Designing a minibinder against a Streptomyces maturase-domain protein

Our target is a Streptomyces protein containing a group II intron maturase-specific domain, and the sequence may cover just one domain.

Target sequence: MVHLDEGFDFLGFNIRKYSGKTLIKPSKEAVKRITETVREMTRSLCQAPTTEVIRHLNPAIKGWSTYYRGAVSSEIFASLDHYMWKRMWRWAVRRHPRKSKQWILDKYWGKYLYPARKDSWVFGDKETGKYLCKFAWTRITRHIPVKGTVVQG

We start from this 91-residue minibinder: SEREREKRAELRELRALLKEAKEAKKRYEKGRDEAAAERAELIAASPPDDMDADEKDERLDLEAALDSLDVRFAERLIKRFERLIKEVKAQ

Computed backbone of the complex, before any changes:
Amino acid sequence: MVHLDEGFDFLGFNIRKYSGKTLIKPSKEAVKRITETVREMTRSLCQAPTTEVIRHLNPAIKGWSTYYRGAVSSEIFASLDHYMWKRMWRWAVRRHPRKSKQWILDKYWGKYLYPARKDSWVFGDKETGKYLCKFAWTRITRHIPVKGTVVQG
Amino acid sequence: SEREREKRAELRELRALLKEAKEAKKRYEKGRDEAAAERAELIAASPPDDMDADEKDERLDLEAALDSLDVRFAERLIKRFERLIKEVKAQ
């Protein structure tokens, strides 16, 4: 299986080979599944307290990112974090139709006790200090390279 | 010689991979651009506060972002194969 663009999906990963190297990343279907999960949760929790939204979403975010941390995932994690920001922005706006954008940002986004890094755009509940995890916070482990075997003739 | 046959076979394979990377780049660019065009139509046609339209916009934005990642990957492969071809020819 050496066709650059055809790779195959297995257990939620897309596997393709190029130039003797194997690239493993989350499959498109796996990305679709996590976004559907997030969509369903945020829709069902549209009137829930912020802490309940966080309580439901964090296990899904952590579980998915942990499963895929051994793959070449960092850019996909960043893309999913952007998706999450838009999703939570709209969740927040719908709850506060008469408040300014700045008020909503000040209410829900900021720095929390975690992390020590310079992340000031974390969604959370400032009264309790609970916050939504980001996909990109899960440390990517280096995957073990799968070398193509060259048979010398 | 056997070395010359091996060199020609390697160049043939690398050139095939380069062609495939260029074709893949075109497909990813098309997907990115189609998602962006669909988003533009959705925004123009949708009333405010349409939750289904919002969710479709979020999906299309993500699809365009993922296709953009694939374009960048294909661009890196094109550069790698071009470099490898030059190296093999110089042997």

The target's site spans a helical face bearing Arg39, Arg43, Lys86, Arg87, Arg90 and Arg94, a stretch around Ile76 and Ser79, and strands carrying Tyr18 and Leu23. The binder lays its second helix along this site, with its first helix near the target's N-terminus.

Every structure and outcome here is a model's prediction, not an experimental measurement. We compare each candidate with the parent, the best design up to that point.

1. We begin with p.Glu55Ala/p.Arg72Met, which scores far below the parent. In the binder's second helix, Glu55 forms salt bridges with target Arg39, Arg43 and Arg87, and Arg72 with target Glu75. Neither replacement is charged, and the model can no longer place the binder reliably. Lost charge pairing is a plausible cause, though we cannot apportion it.

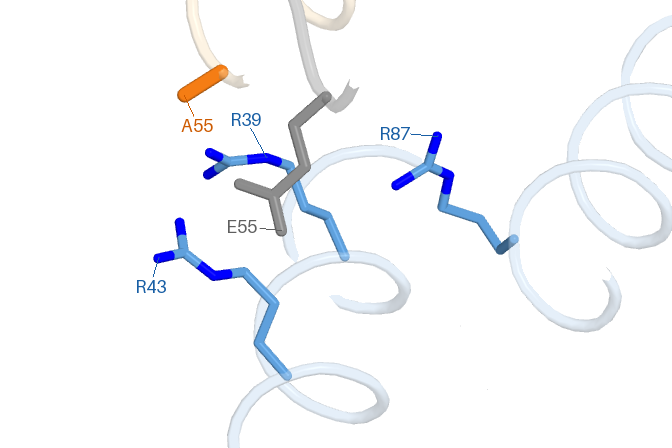
Here is p.Glu55Ala by target Arg39, Arg43 and Arg87, with the old side chain gray, the new one orange and target residues blue. Each close-up shows one of several predicted models, with close polar atoms joined by dashes; the discussion ignores those that don't recur across predictions.

2. With p.Glu20Ser/p.Ala24Arg, the predicted loss is large. In the first helix, Glu20 hydrogen-bonds to target His3 and the Leu4 backbone, while Ala24 rests against target Asp5. Serine may fall short, or arginine may crowd its surroundings, but the placement is too uncertain to tell.

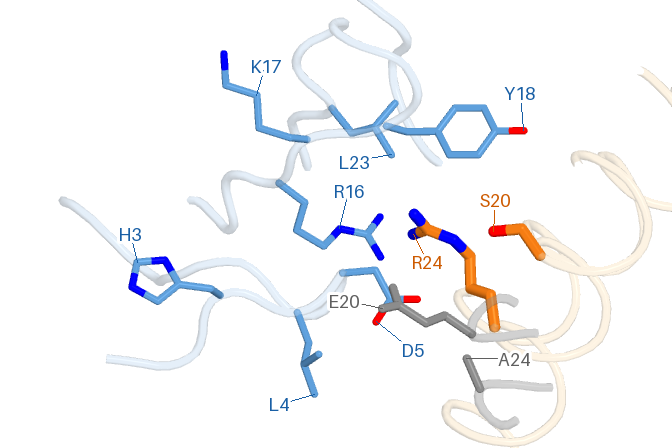
We see p.Glu20Ser/p.Ala24Arg near target His3, Leu4, Asp5 and Tyr18.

3. On its own, p.Ala24Val makes the design much less likely to bind, by the model. Valine meets target Tyr18 instead of Asp5, the binder moves, and its Arg27 loses a salt bridge to target Asp5. I infer that position 24 has little room for a larger side chain.

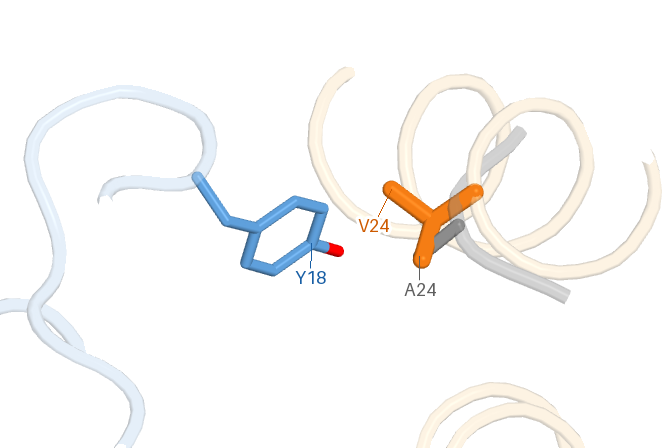
This shows p.Ala24Val beside target Tyr18, with the old binder overlaid on the new pose.

4. Next is p.Asp70Leu/p.Phe81Asn, expected to be a far weaker binder. Late in the second helix, Asp70 pairs with target Lys25 and Phe81 leans on target Ser19. Removing the charge or the ring could be responsible, and no dependable arrangement emerges. The starting design remains the parent.

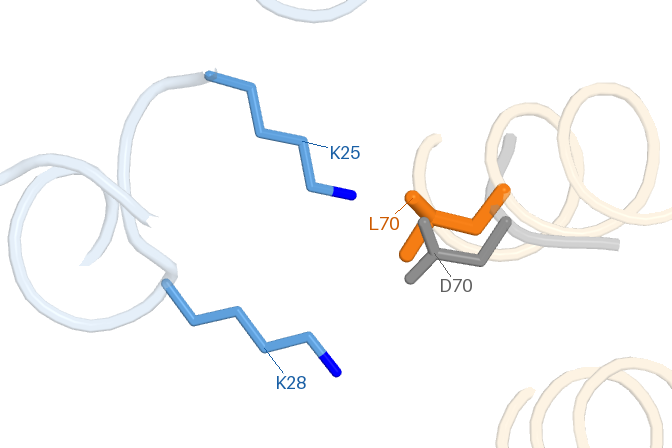
Here p.Asp70Leu appears near target Lys25 and Lys28, with the variant overlaid on the earlier pose.

5. Candidate p.Met51Glu/p.Glu55Asp scores above the parent. Binder Met51 simply lies against target Arg43 and Arg94, whereas glutamate forms salt bridges with both. The shorter Asp55 keeps its predecessor's partners and adds target Arg90. As the binder resettles, its Leu62 reaches target Leu80 and Tyr83, although its Asp54 loses target Arg94. Better charge matching probably explains the pair's result, and both substitutions carry forward.

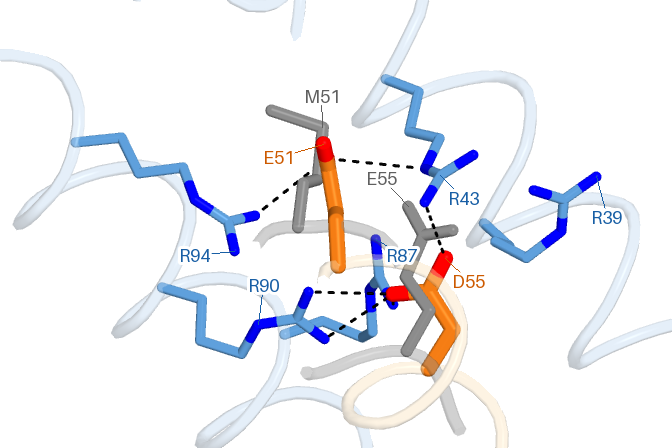
We see p.Met51Glu/p.Glu55Asp among target Arg39, Arg43, Arg87, Arg90 and Arg94.

6. For p.Arg27His/p.Asp55Trp/p.Glu58Trp, we get a steep predicted loss. Binder His27 touches target Leu4, where arginine sat near the like-charged target Arg16. Both tryptophans find contacts, position 55 around target Thr35 and position 58 around target Tyr83, but the salt bridges from these positions vanish. Bulk seems a poor exchange for charge here.

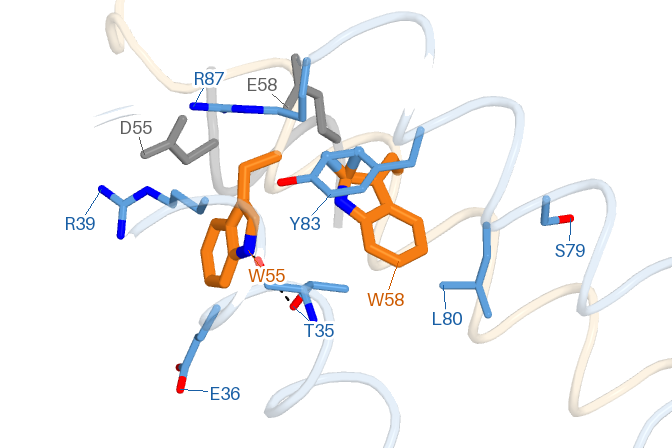
This view shows p.Asp55Trp/p.Glu58Trp with target Thr35, Arg39, Tyr83 and Arg87.

7. Now p.Glu20Asn/p.Tyr28Phe/p.Asp55Phe/p.Ala65Val, which scores well below the parent. The binder's Asn20 gains a backbone hydrogen bond with target Tyr18, and its Val65 meets target Glu75. But Phe28 lacks tyrosine's hydrogen bonds to target Arg16 and Tyr18, and Phe55 lies against target Arg39 without pairing charges. I suspect position 55, though nothing here isolates it.

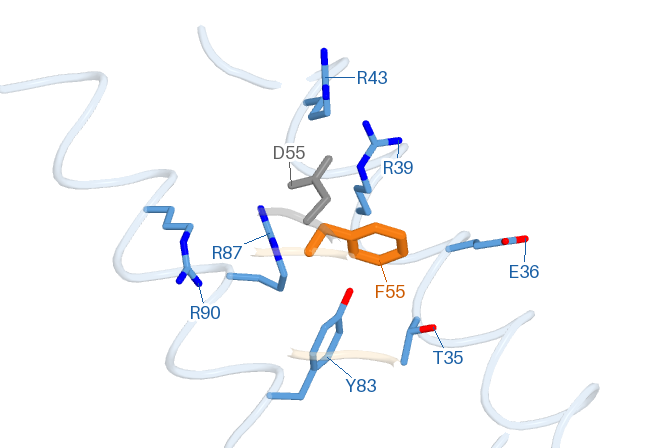
Here is p.Asp55Phe among target Thr35, Glu36, Arg39 and Tyr83.

8. The combination p.Asp49Gly/p.Ala65Ser/p.Leu77Glu/p.Arg80His is expected to be a stronger binder. Binder Ala65 only grazes target Ser79, while serine's hydroxyl hydrogen-bonds to it. Glu77 lies against target Tyr18, where leucine by now has no lasting contact. Neither Gly49, in a loop, nor His80 holds the target steadily, though His80 replaces an arginine that brushed target Lys147. The new contacts may help, but credit is shared, and this becomes the parent.

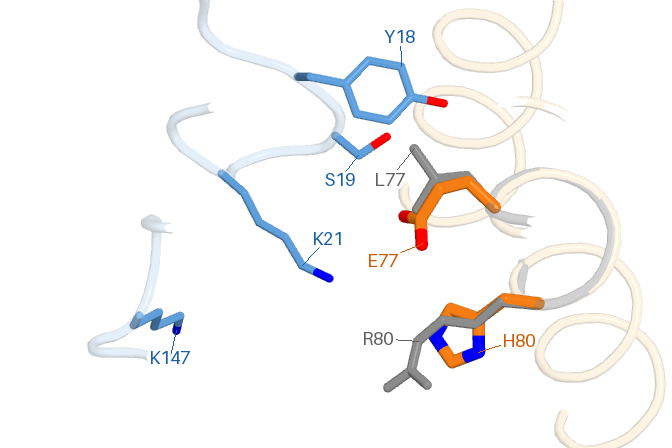
We see p.Leu77Glu/p.Arg80His near target Tyr18, Ser19, Lys21 and Lys147.

9. Taken alone, p.Asp55Gln brings a large predicted loss. Glutamine still touches target Arg39 and hydrogen-bonds to target Arg87, but the salt bridges to Arg39, Arg43, Arg87 and Arg90 are gone. This is our cleanest look at binder position 55. Since the similarly sized glutamate forms salt bridges here, the missing charge is the likely cause.

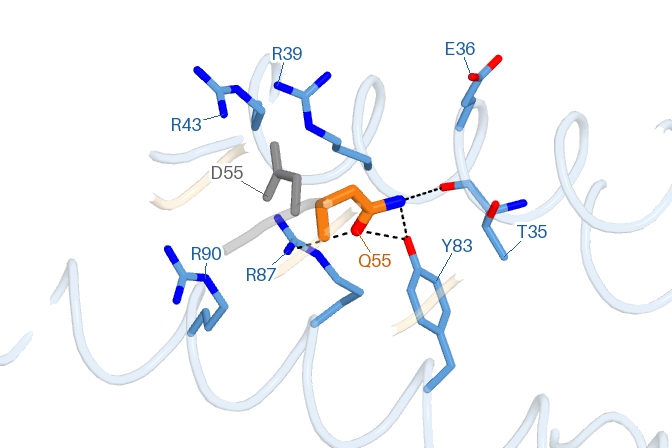
This shows p.Asp55Gln facing target Arg39, Arg43, Arg87 and Arg90.

10. By the model, p.Glu51Asp/p.Glu58Asn/p.Glu63Lys is far less likely to bind. The shorter binder Asp51 pairs with target Arg90 and Arg94 but drops Arg43. Asn58 stays against target Tyr83 and Lys86 while giving up salt bridges to Arg87 and Arg90. Position 63 has no stable partner either way. Less negative charge beside a positive surface probably hurts.

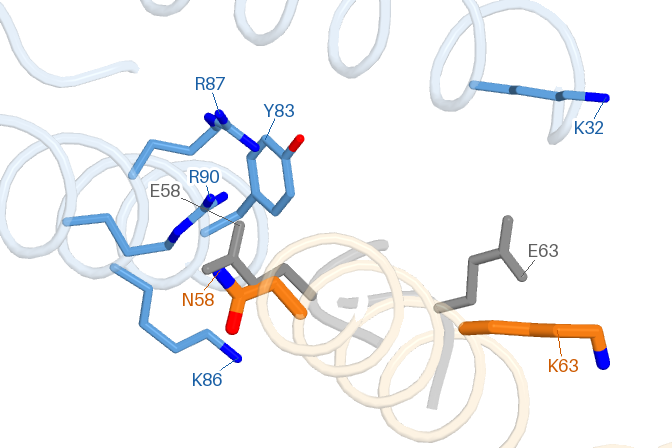
Here is p.Glu58Asn/p.Glu63Lys with target Lys32, Tyr83, Lys86, Arg87 and Arg90.

11. Then comes p.Glu58Val/p.Glu63Asp, scoring far below the parent. Binder Val58 nestles among target Tyr83, Lys86, Arg87 and Arg90, but cannot form glutamate's salt bridges. Position 63 keeps its charge and still has no steady partner. That points toward the charge at 58, without strictly isolating it.

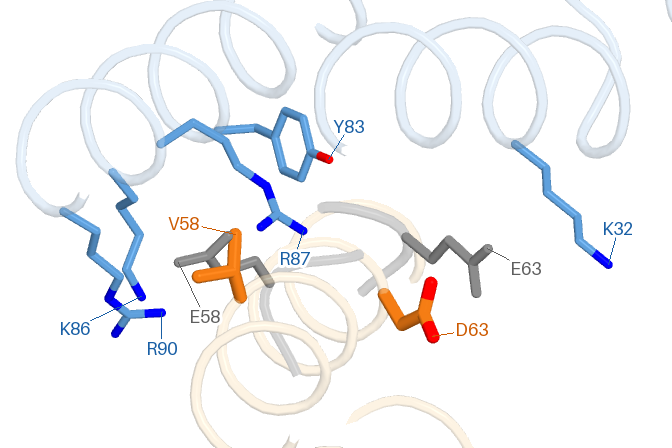
We see p.Glu58Val/p.Glu63Asp near target Lys32, Tyr83, Arg87 and Arg90.

12. The single substitution p.Phe73Gln gives a predicted gain. Binder Phe73 touches target Tyr18, Leu23 and Gln152, and glutamine retains only Leu23, so local contacts don't explain the result. The binder does reposition, bringing its Glu51 against target Arg43 and its Asp54 into a salt bridge with target Arg90. Perhaps removing the ring lets the helix settle. We keep Gln73.

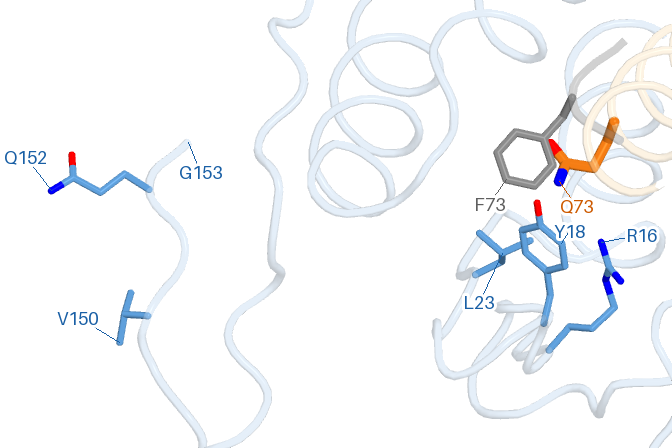
This view shows p.Phe73Gln beside target Tyr18, Leu23 and Gln152.

13. With p.Asp57Glu/p.Leu69Ile/p.Phe81Tyr, the design is more likely to bind, by the model. Binder Glu57 preserves salt bridges to target Lys86 and Arg90, and Ile69 stays against target Glu75 and Ile76. Tyr81 keeps target Tyr18 but leaves Leu4 and Ser19. Meanwhile, binder Arg76 gains a salt bridge to target Glu75, which may contribute. These conservative substitutions join the parent together, with none singled out.

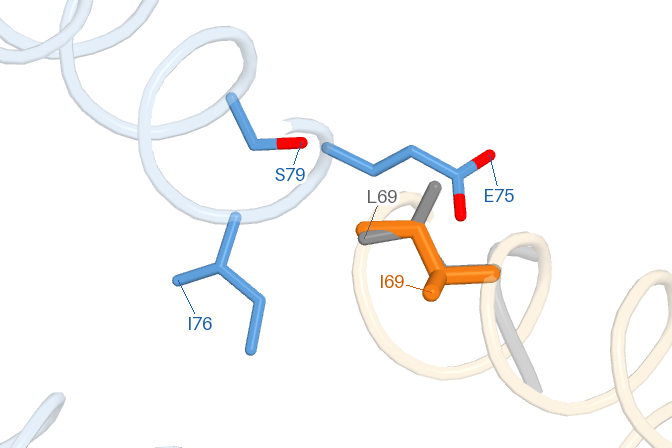
Here is p.Leu69Ile against target Glu75, Ile76 and Ser79.

14. Candidate p.His80Thr scores about level with the parent. Binder His80 now touches target Tyr18 and hydrogen-bonds to target Ser19, whereas threonine keeps only Tyr18. Binder Tyr81 picks up contact with Ser19, so that hydrogen bond seems dispensable or compensated. The parent stays, with its histidine.

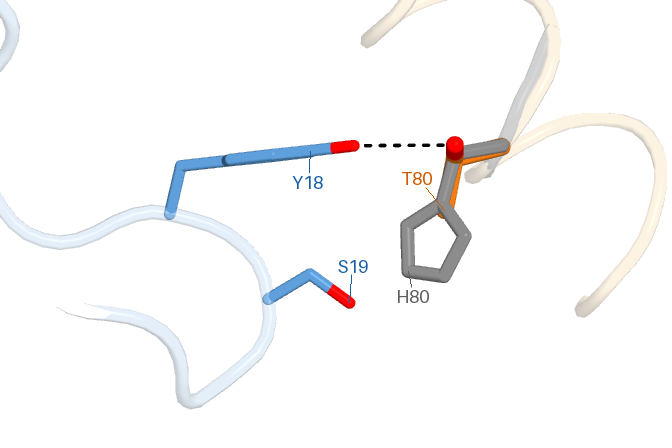
We see p.His80Thr next to target Tyr18 and Ser19.

15. For p.Arg27Ser/p.Glu58Tyr/p.Asp61Tyr, the expectation is a much weaker binder. Binder Ser27 loses arginine's contacts with target His3 and Asp5. Tyr58 hydrogen-bonds to target His82 and the Ser79 backbone, but forfeits the salt bridges to Arg87 and Arg90. Tyr61 merely skims target Ser79, where aspartate paired with Lys86. Each substitution removes a charge pair, which likely outweighs the new hydrogen bonds.

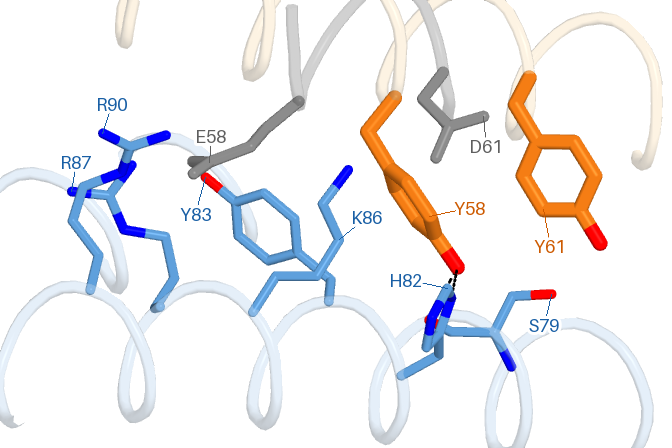
This shows p.Glu58Tyr/p.Asp61Tyr among target Ser79, His82, Tyr83 and Lys86.

The best design overall is candidate 13, which accumulates the substitutions from candidates 5, 8 and 12 as well as its own. It scores far above the start, and the model is confident of its interface.

Final sequence: SEREREKRAELRELRALLKEAKEAKKRYEKGRDEAAAERAELIAASPPGDEDADDKEERLDLEASLDSIDVRQAEREIKHYERLIKEVKAQ

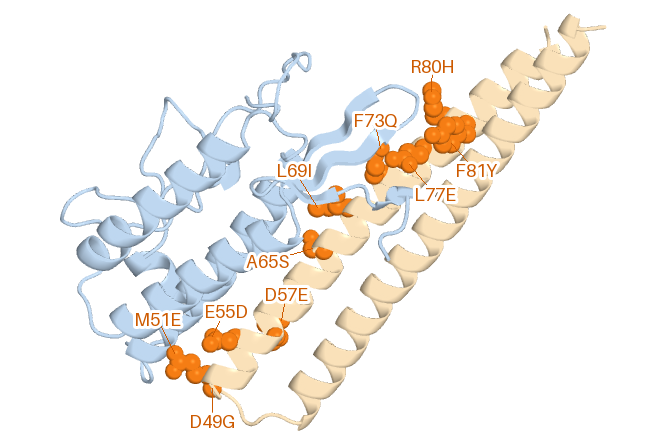
The whole final complex has the target in pale blue, the binder in pale orange, and side chains that differ from the start as orange spheres.

So what does this target want? Above all, the predictions favor an acidic helical face, with binder Glu51, Asp52, Asp54, Asp55, Glu57, Glu58 and Asp61 meeting the target's arginine cluster and Lys86. The evidence for a carboxylate is most direct at 55, and consistent at 58, though always from combined substitutions.

Further along, the favored design sets aliphatic binder residues at 62, 66 and 69 against the target's Val31, Ile76 and Ser79 region, with a small hydroxyl at 65. Binder Arg72 and Arg76 pair with target Glu75, while binder Asp70 and Glu77 pair with target Lys25 and Arg16. Glutamine is preferred to phenylalanine at 73, and 80 accepts histidine or threonine.

The predictions argue against enlarging binder Ala24, and against trading the acids at 55 and 58 for neutral side chains, even ones that make new contacts.